Designing a minibinder against an Acetobacter tropicalis protein

The target was the DUF3363 domain-containing protein from Acetobacter tropicalis.

Target sequence: MVAVGPEVAGPRPADREIVSVASRDGVYRADAHLAHARSMPRIPGGDANTYVASHVRRLEALRRAGVVERIEDGRWQIPGDYLERAAA

Starting binder sequence: SPLTEEEIAAHFAFIDFLIEDAESIQEELDEIINDGNEELKENIAQTIGDMNMYVGNLEITAEHVKNHAELYERAVPAIERYKKLIAAFKALQ

The two are predicted to dock like this:
Amino acid sequence: MVAVGPEVAGPRPADREIVSVASRDGVYRADAHLAHARSMPRIPGGDANTYVASHVRRLEALRRAGVVERIEDGRWQIPGDYLERAAA
Amino acid sequence: SPLTEEEIAAHFAFIDFLIEDAESIQEELDEIINDGNEELKENIAQTIGDMNMYVGNLEITAEHVKNHAELYERAVPAIERYKKLIAAFKALQ
């Protein structure tokens, strides 16, 4: 077990996006992310629902690992050291 | 029509996110098979639904980028990876 999360692998691109769109109190909201994704330049062949669903699956994997806490449907509390913990 | 630089970057990001998610889904499959993870077993139908959505969008993307070799060569194997995962999850049902 590593006492401090080693940064060998680094955080995934999804993790940086999750932090970027989370609210100031550290809460990721899937519906807010969907609204944000819909405001971005269109991604041909992809859509905002698919993009957000991929990030939600990442958050659920991290919830199962104890890194994040699901507050309610569609909302997760992101810890202040999320990028370090998600990278481990 | 020709892809702009912004469109190319967006396609790389989209395909790469889904490639990473395929690795995570493979790990979930392994946890179901090797460890009997009951929460993941209960989610098999949802996981298949997500992957069907991903395949549909990757196929649209592959058609849009078929003349951009690097993007196409990323998209097509991702589609095939997801189709194999879908089949594996369906076999658990």
């Amino acid at each position: 077990m590593v006492a401090v999360g080693p940064e060998v692998a680094g955080p995934r691109p999804a993790d940086r996006e999750i932090v970027s769109v989370a609210s100031r109190d550290g809460v990721y909201r899937a519906d807010a992310h969907l609204a944000h994704a819909r405001s971005m330049p269109r991604i041909p062949g992809g859509d905002a629902n698919t993009y957000v669903a991929s990030h939600v699956r990442r958050l659920e994997a991290l919830r199962r690992a104890g890194v994040v806490e699901r507050i309610e449907d569609g909302r997760w509390q992101i810890p202040g050291d999320y990028l370090e913990r998600a990278a481990a | 029509s020709p892809l702009t630089e912004e469109e190319i970057a967006a396609h790389f990001a989209f395909i790469d996110f889904l490639i990473e998610d395929a690795e995570s889904i493979q790990e979930e499959l392994d946890e179901i098979i090797n460890d009997g993870n009951e929460e993941l077993k209960e989610n098999i139908a949802q996981t298949i639904g997500d992957m069907n959505m991903y395949v549909g969008n990757l196929e649209i993307t592959a058609e849009h980028v078929k003349n951009h070799a690097e993007l196409y060569e990323r998209a097509v194997p991702a589609i095939e990876r997801y189709k194999k995962l879908i089949a594996a999850f369906k076999a658990l049902q």

Every structure here was computed, and every outcome came from a rating of the predicted interface rather than from a measurement.

The first trial changed E to K at position 7, in the binder's first helix. Predicted binding strength was far lower than for the parent, the best design so far. Binder E7 had made no steady contact with the target, yet the variant could not be placed with confidence. Contacts did not explain this, although a positive charge may have been unwelcome near a target surface rich in arginine.

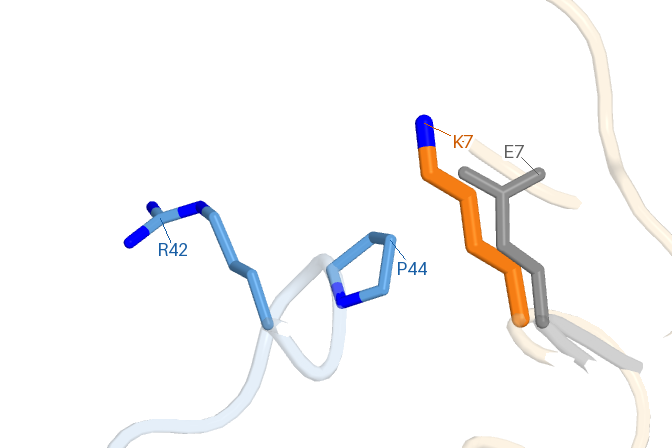
E to K at position 7, overlaid on the parent's pose near target R42 and P44, with the old side chain gray, the new one orange and target residues blue. The close-ups each come from a single predicted structure, whose polar contacts are dashed; a bond that most other predictions lack is treated as absent in the text.

The second trial changed E to A at position 7. This lowered the predicted affinity, and the binding pose was again uncertain. Alanine removes the negative charge whereas lysine reverses it, so the milder loss here fitted the idea that E7 helped through longer-range attraction.

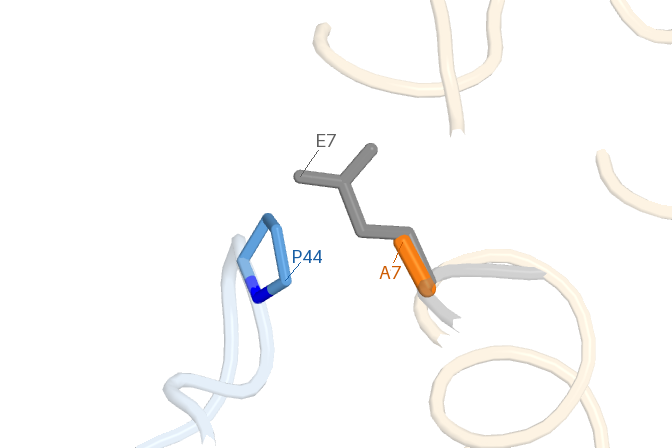
E to A at position 7, overlaid on the parent's pose near target P44.

The third trial combined I to Q at position 25 with E to Y at position 28. Modelled binding afterward was much weaker. In the parent, I25 had rested against target R57, and E28 had formed salt bridges with target R57 and R64. The variant had no reliable pose. Losing either the nonpolar support for an arginine or the charge pairing could have been responsible.

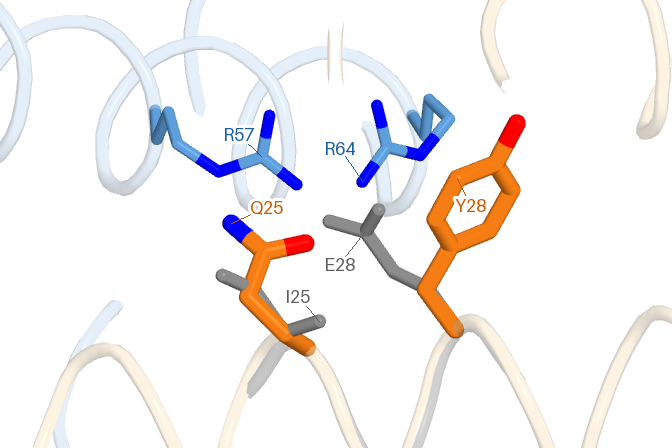
I to Q at position 25 and E to Y at position 28, overlaid on the parent's pose near target R57 and R64.

The fourth trial changed H to W at position 11. The predicted grip on the target neither tightened nor loosened appreciably, and the parent was kept. Binder H11 had lain against target P44, while the tryptophan only grazed target G45. The larger ring seemed to be tolerated without finding useful surface to cover.

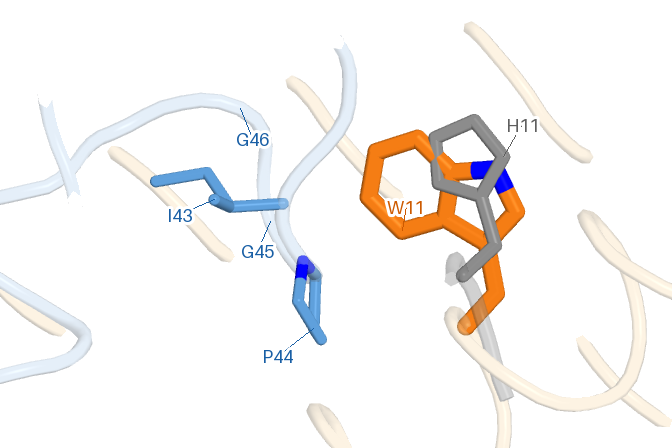
H to W at position 11, with target I43, P44, G45 and G46.

The fifth trial made two changes in the binder's second helix, E to Q at position 39 and T to V at position 47. The result was poorer predicted binding. Binder E39 had sat near the like charge of target E60, but had also paired with target R63 and leaned on R64. Binder T47 had only brushed target R57. The lost salt bridge may have outweighed any relief from repulsion, but with paired changes and no dependable pose, the cause stayed open.

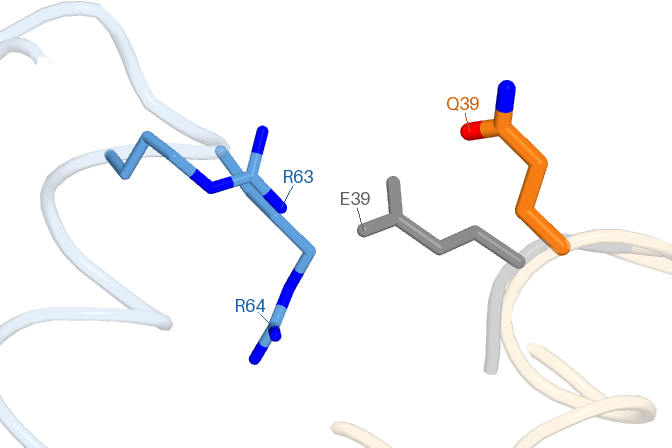
E to Q at position 39, overlaid on the parent's pose near target R63 and R64.

The sixth trial changed N to Y at position 57. Computed binding strength fell far below the parent's. Binder N57 had sat against target T50 and hydrogen-bonded to it, and the variant found no convincing placement. A bulky ring probably fitted badly where a short amide had approached the target closely.

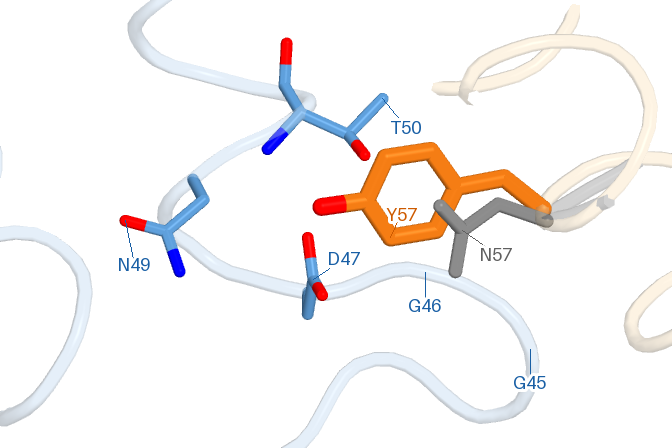
N to Y at position 57, overlaid on the parent's pose near target G45, G46, D47, N49 and T50.

The seventh trial paired E to K at position 28 with E to L at position 39. Together they sharply lowered the predicted affinity. The binder gave up the carboxylates that had engaged target R57, R63 and R64, and its pose became uncertain. The lysine may also have repelled those arginines. This pointed toward a need for acidic residues here, though neither change was tested alone.

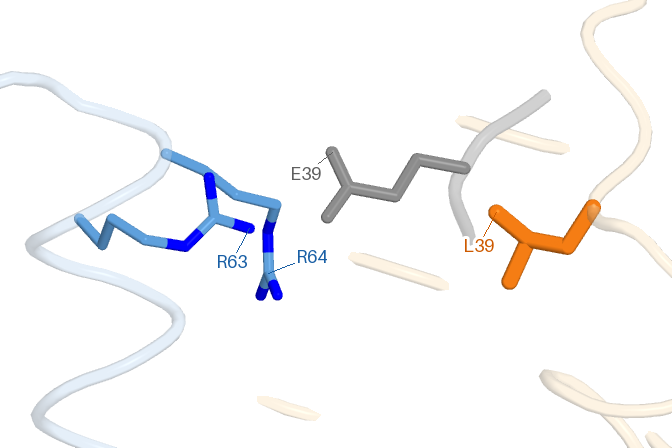
E to L at position 39, overlaid on the parent's pose near target R63 and R64.

The eighth trial changed T to Q at position 61, in the second helix. Binding was predicted to be much stronger, and this variant became the parent. Threonine had scarcely reached target P44 and G45, whereas glutamine settled against G45 and hydrogen-bonded to its backbone. Glycine has no side chain to shield its backbone, so a longer polar residue was plausibly well suited to this loop. The gain came even though binder M53 lost its packing against target T50.

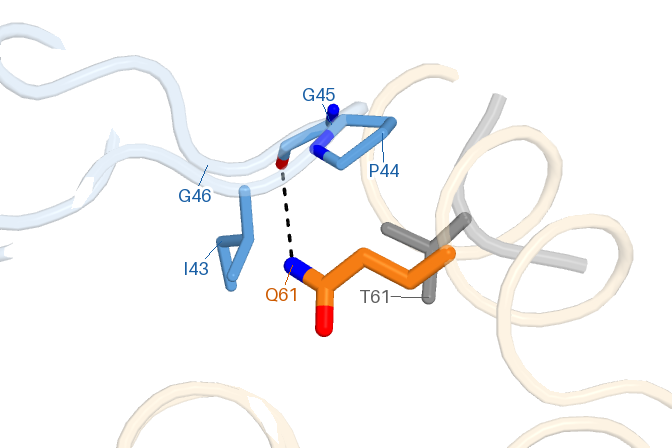
T to Q at position 61, with target I43, P44, G45 and G46.

The ninth trial combined E to K at position 31 with N to D at position 57. The modelled grip loosened greatly. In the parent, E31 had lacked a steady partner, while N57 had nestled against target G45 and T50. The variant's pose was not trustworthy. Aspartate is about the size of asparagine, so charge seemed a likelier problem than bulk, whether from an acid near target D47 or from a lysine near the target's arginines.

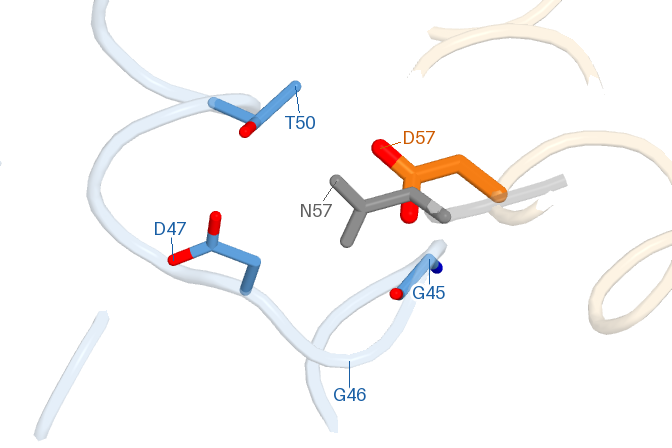
N to D at position 57, with target G45, G46, D47 and T50.

The tenth trial changed F to L at position 17 and Y to I at position 54. The net effect was improved predicted binding, and both changes passed into the new parent. Binder F17 had touched target A14, S54, H55 and R58, while leucine lay against target Y51, S54 and H55. Binder Y54 had pressed on target T50 and S54, which isoleucine only skimmed. Meanwhile, binder D21 gained packing and a hydrogen bond with target S54. Smaller side chains may have let the target helix seat better, but neither change could be credited alone.

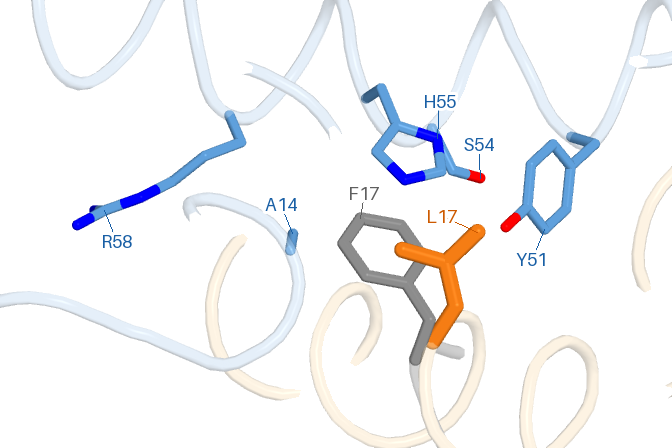
F to L at position 17, with target A14, Y51, S54, H55 and R58.

The eleventh trial changed E to Q at position 20. Binding strength appeared lower than the parent's in the prediction. Binder E20 had rested against target R12, and glutamine kept that contact while adding target P13, so packing did not account for the loss. Since the side chains are similar in shape, the negative charge near R12 was probably what mattered.

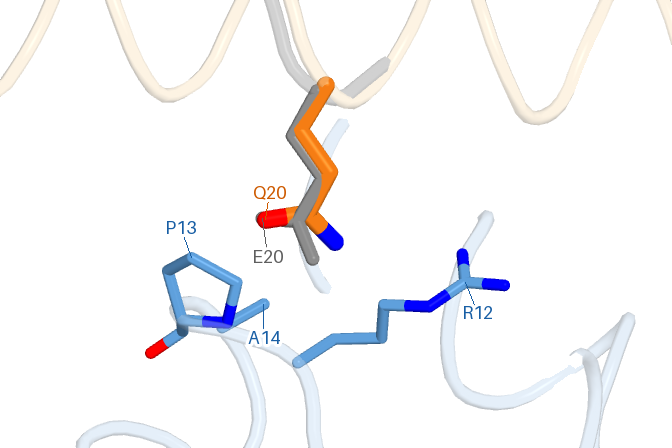
E to Q at position 20, with target R12, P13 and A14.

The twelfth trial changed I to F at position 54. This left the expected affinity about the same, so isoleucine stayed. The ring reached target T50, A53, S54 and R57, where isoleucine had made only glancing contact. Other contacts shifted too: binder H11, F14 and D50 gained packing, but binder D21 lost its salt bridge to target R57, and binder F14 and N57 lost contact with target G46 and G45, respectively. The gains and losses may have cancelled out.

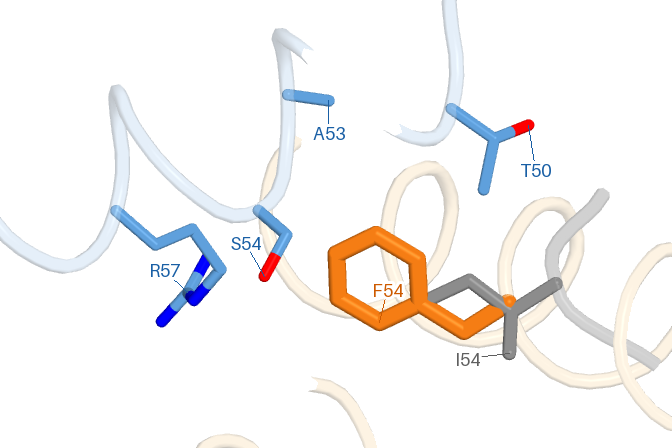
I to F at position 54, with target T50, A53, S54 and R57.

The thirteenth trial joined I to Y at position 25 with N to R at position 57. Computed binding afterward was far weaker. In the parent, I25 had supported target R57, while N57 had touched target G45 and hydrogen-bonded to T50. No clear pose emerged for the variant. Both replacements were larger, so crowding at either site was plausible, as was a penalty for the added positive charge.

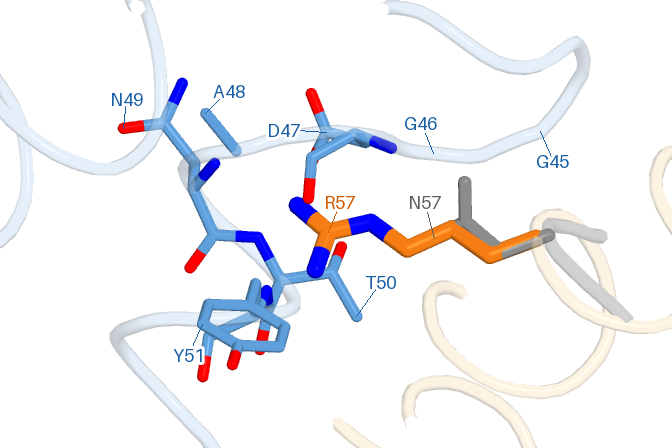
N to R at position 57, overlaid on the parent's pose near target G45 through Y51.

The fourteenth trial changed S to F at position 24. The predicted grip tightened, and the variant became the parent. Serine had hydrogen-bonded to target R12, whereas phenylalanine lay against target R12, A14 and R58. Arginine offers a hydrocarbon stem and a flat charged end, both good partners for an aromatic ring, which may have more than repaid the lost hydrogen bond. Binder E20 also shifted its packing from target R12 to A14, and binder E28 gained packing against target R57.

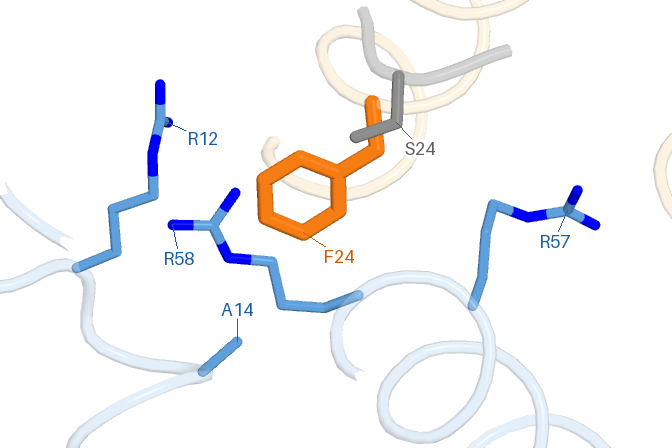
S to F at position 24, with target R12, A14, R57 and R58.

The fifteenth trial changed H to Y at position 11 and M to T at position 53. Overall, predicted binding was essentially unaffected, and neither change was kept. Tyrosine met target I43 as histidine had, and threonine, like methionine, only grazed target D47 and T50. The unchanged contacts were consistent with the level result.

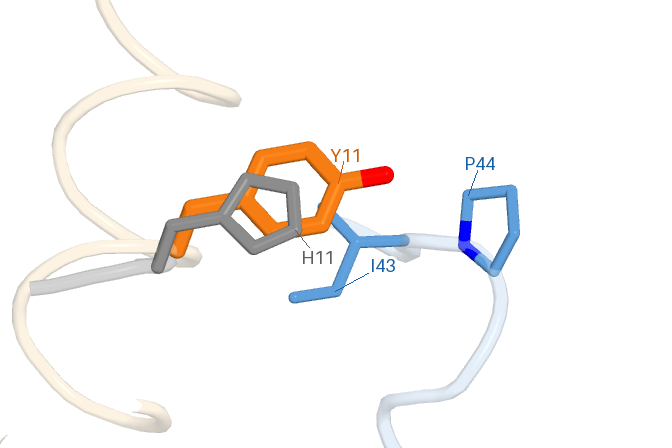
H to Y at position 11, with target I43 and P44.

The sixteenth trial changed H to M at position 11. Modelled binding strength came out lower than for the parent, which was retained. Methionine still touched target I43, so the contacts offered no explanation. Since tryptophan and tyrosine had been tolerated, the latter alongside another change, a flat ring may have suited this loop better than a flexible chain.

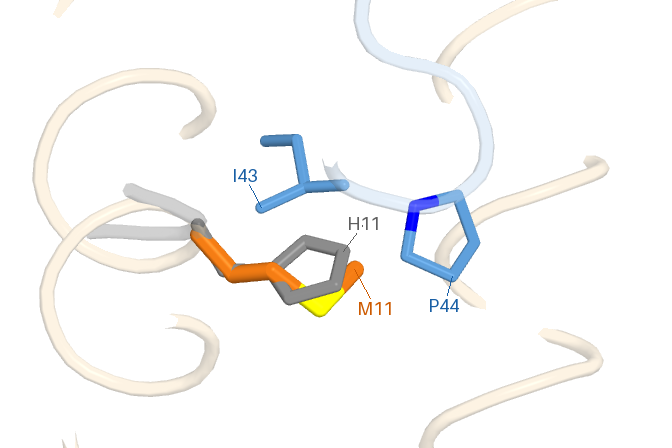
H to M at position 11, with target I43 and P44.

The best design overall came from the fourteenth trial and was predicted to bind far better than the start. It carried F to L at position 17, S to F at position 24, Y to I at position 54 and T to Q at position 61.

Final binder sequence: SPLTEEEIAAHFAFIDLLIEDAEFIQEELDEIINDGNEELKENIAQTIGDMNMIVGNLEIQAEHVKNHAELYERAVPAIERYKKLIAAFKALQ

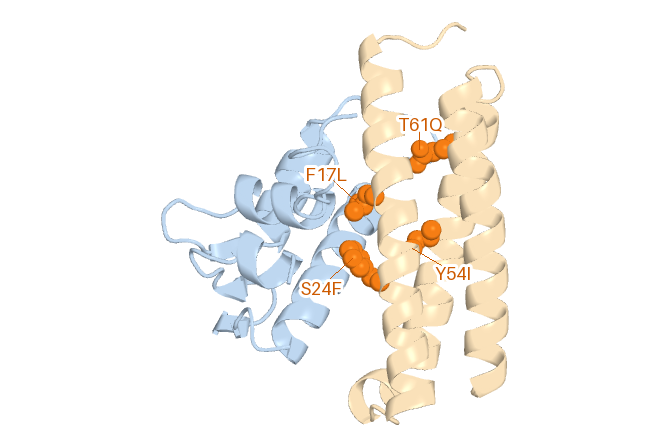
The final complex, with the target pale blue, the binder pale orange and side chains that differ from the start as orange spheres.

Along the target loop from I43 to D47 and the neighboring T50, the predictions favored close fit and neutral amides. Binder Q61, which reached the backbone of target G45, gave the largest predicted gain, and every variant that replaced binder N57 fared much worse. A ring seemed preferable at binder position 11, while binder F14 and I60 supplied packing that was never tested by substitution.

Against the target helix and the region around target R12, the predictions favored nonpolar packing flanked by acids. On the binder, that meant an aromatic ring at position 24, L17 together with I54, and the retained I25, with E20 nearby. In the final model, binder D21, E28 and D50 paired with target R57, binder E23 and E27 with target R12, binder E28 and E31 with target R64, and binder E39 with target R63. Restoring a ring at binder position 54 brought no predicted benefit. The changes to avoid, on this computed evidence, were removing the binder's glutamates, adding positive charge and putting a bulky residue at position 57.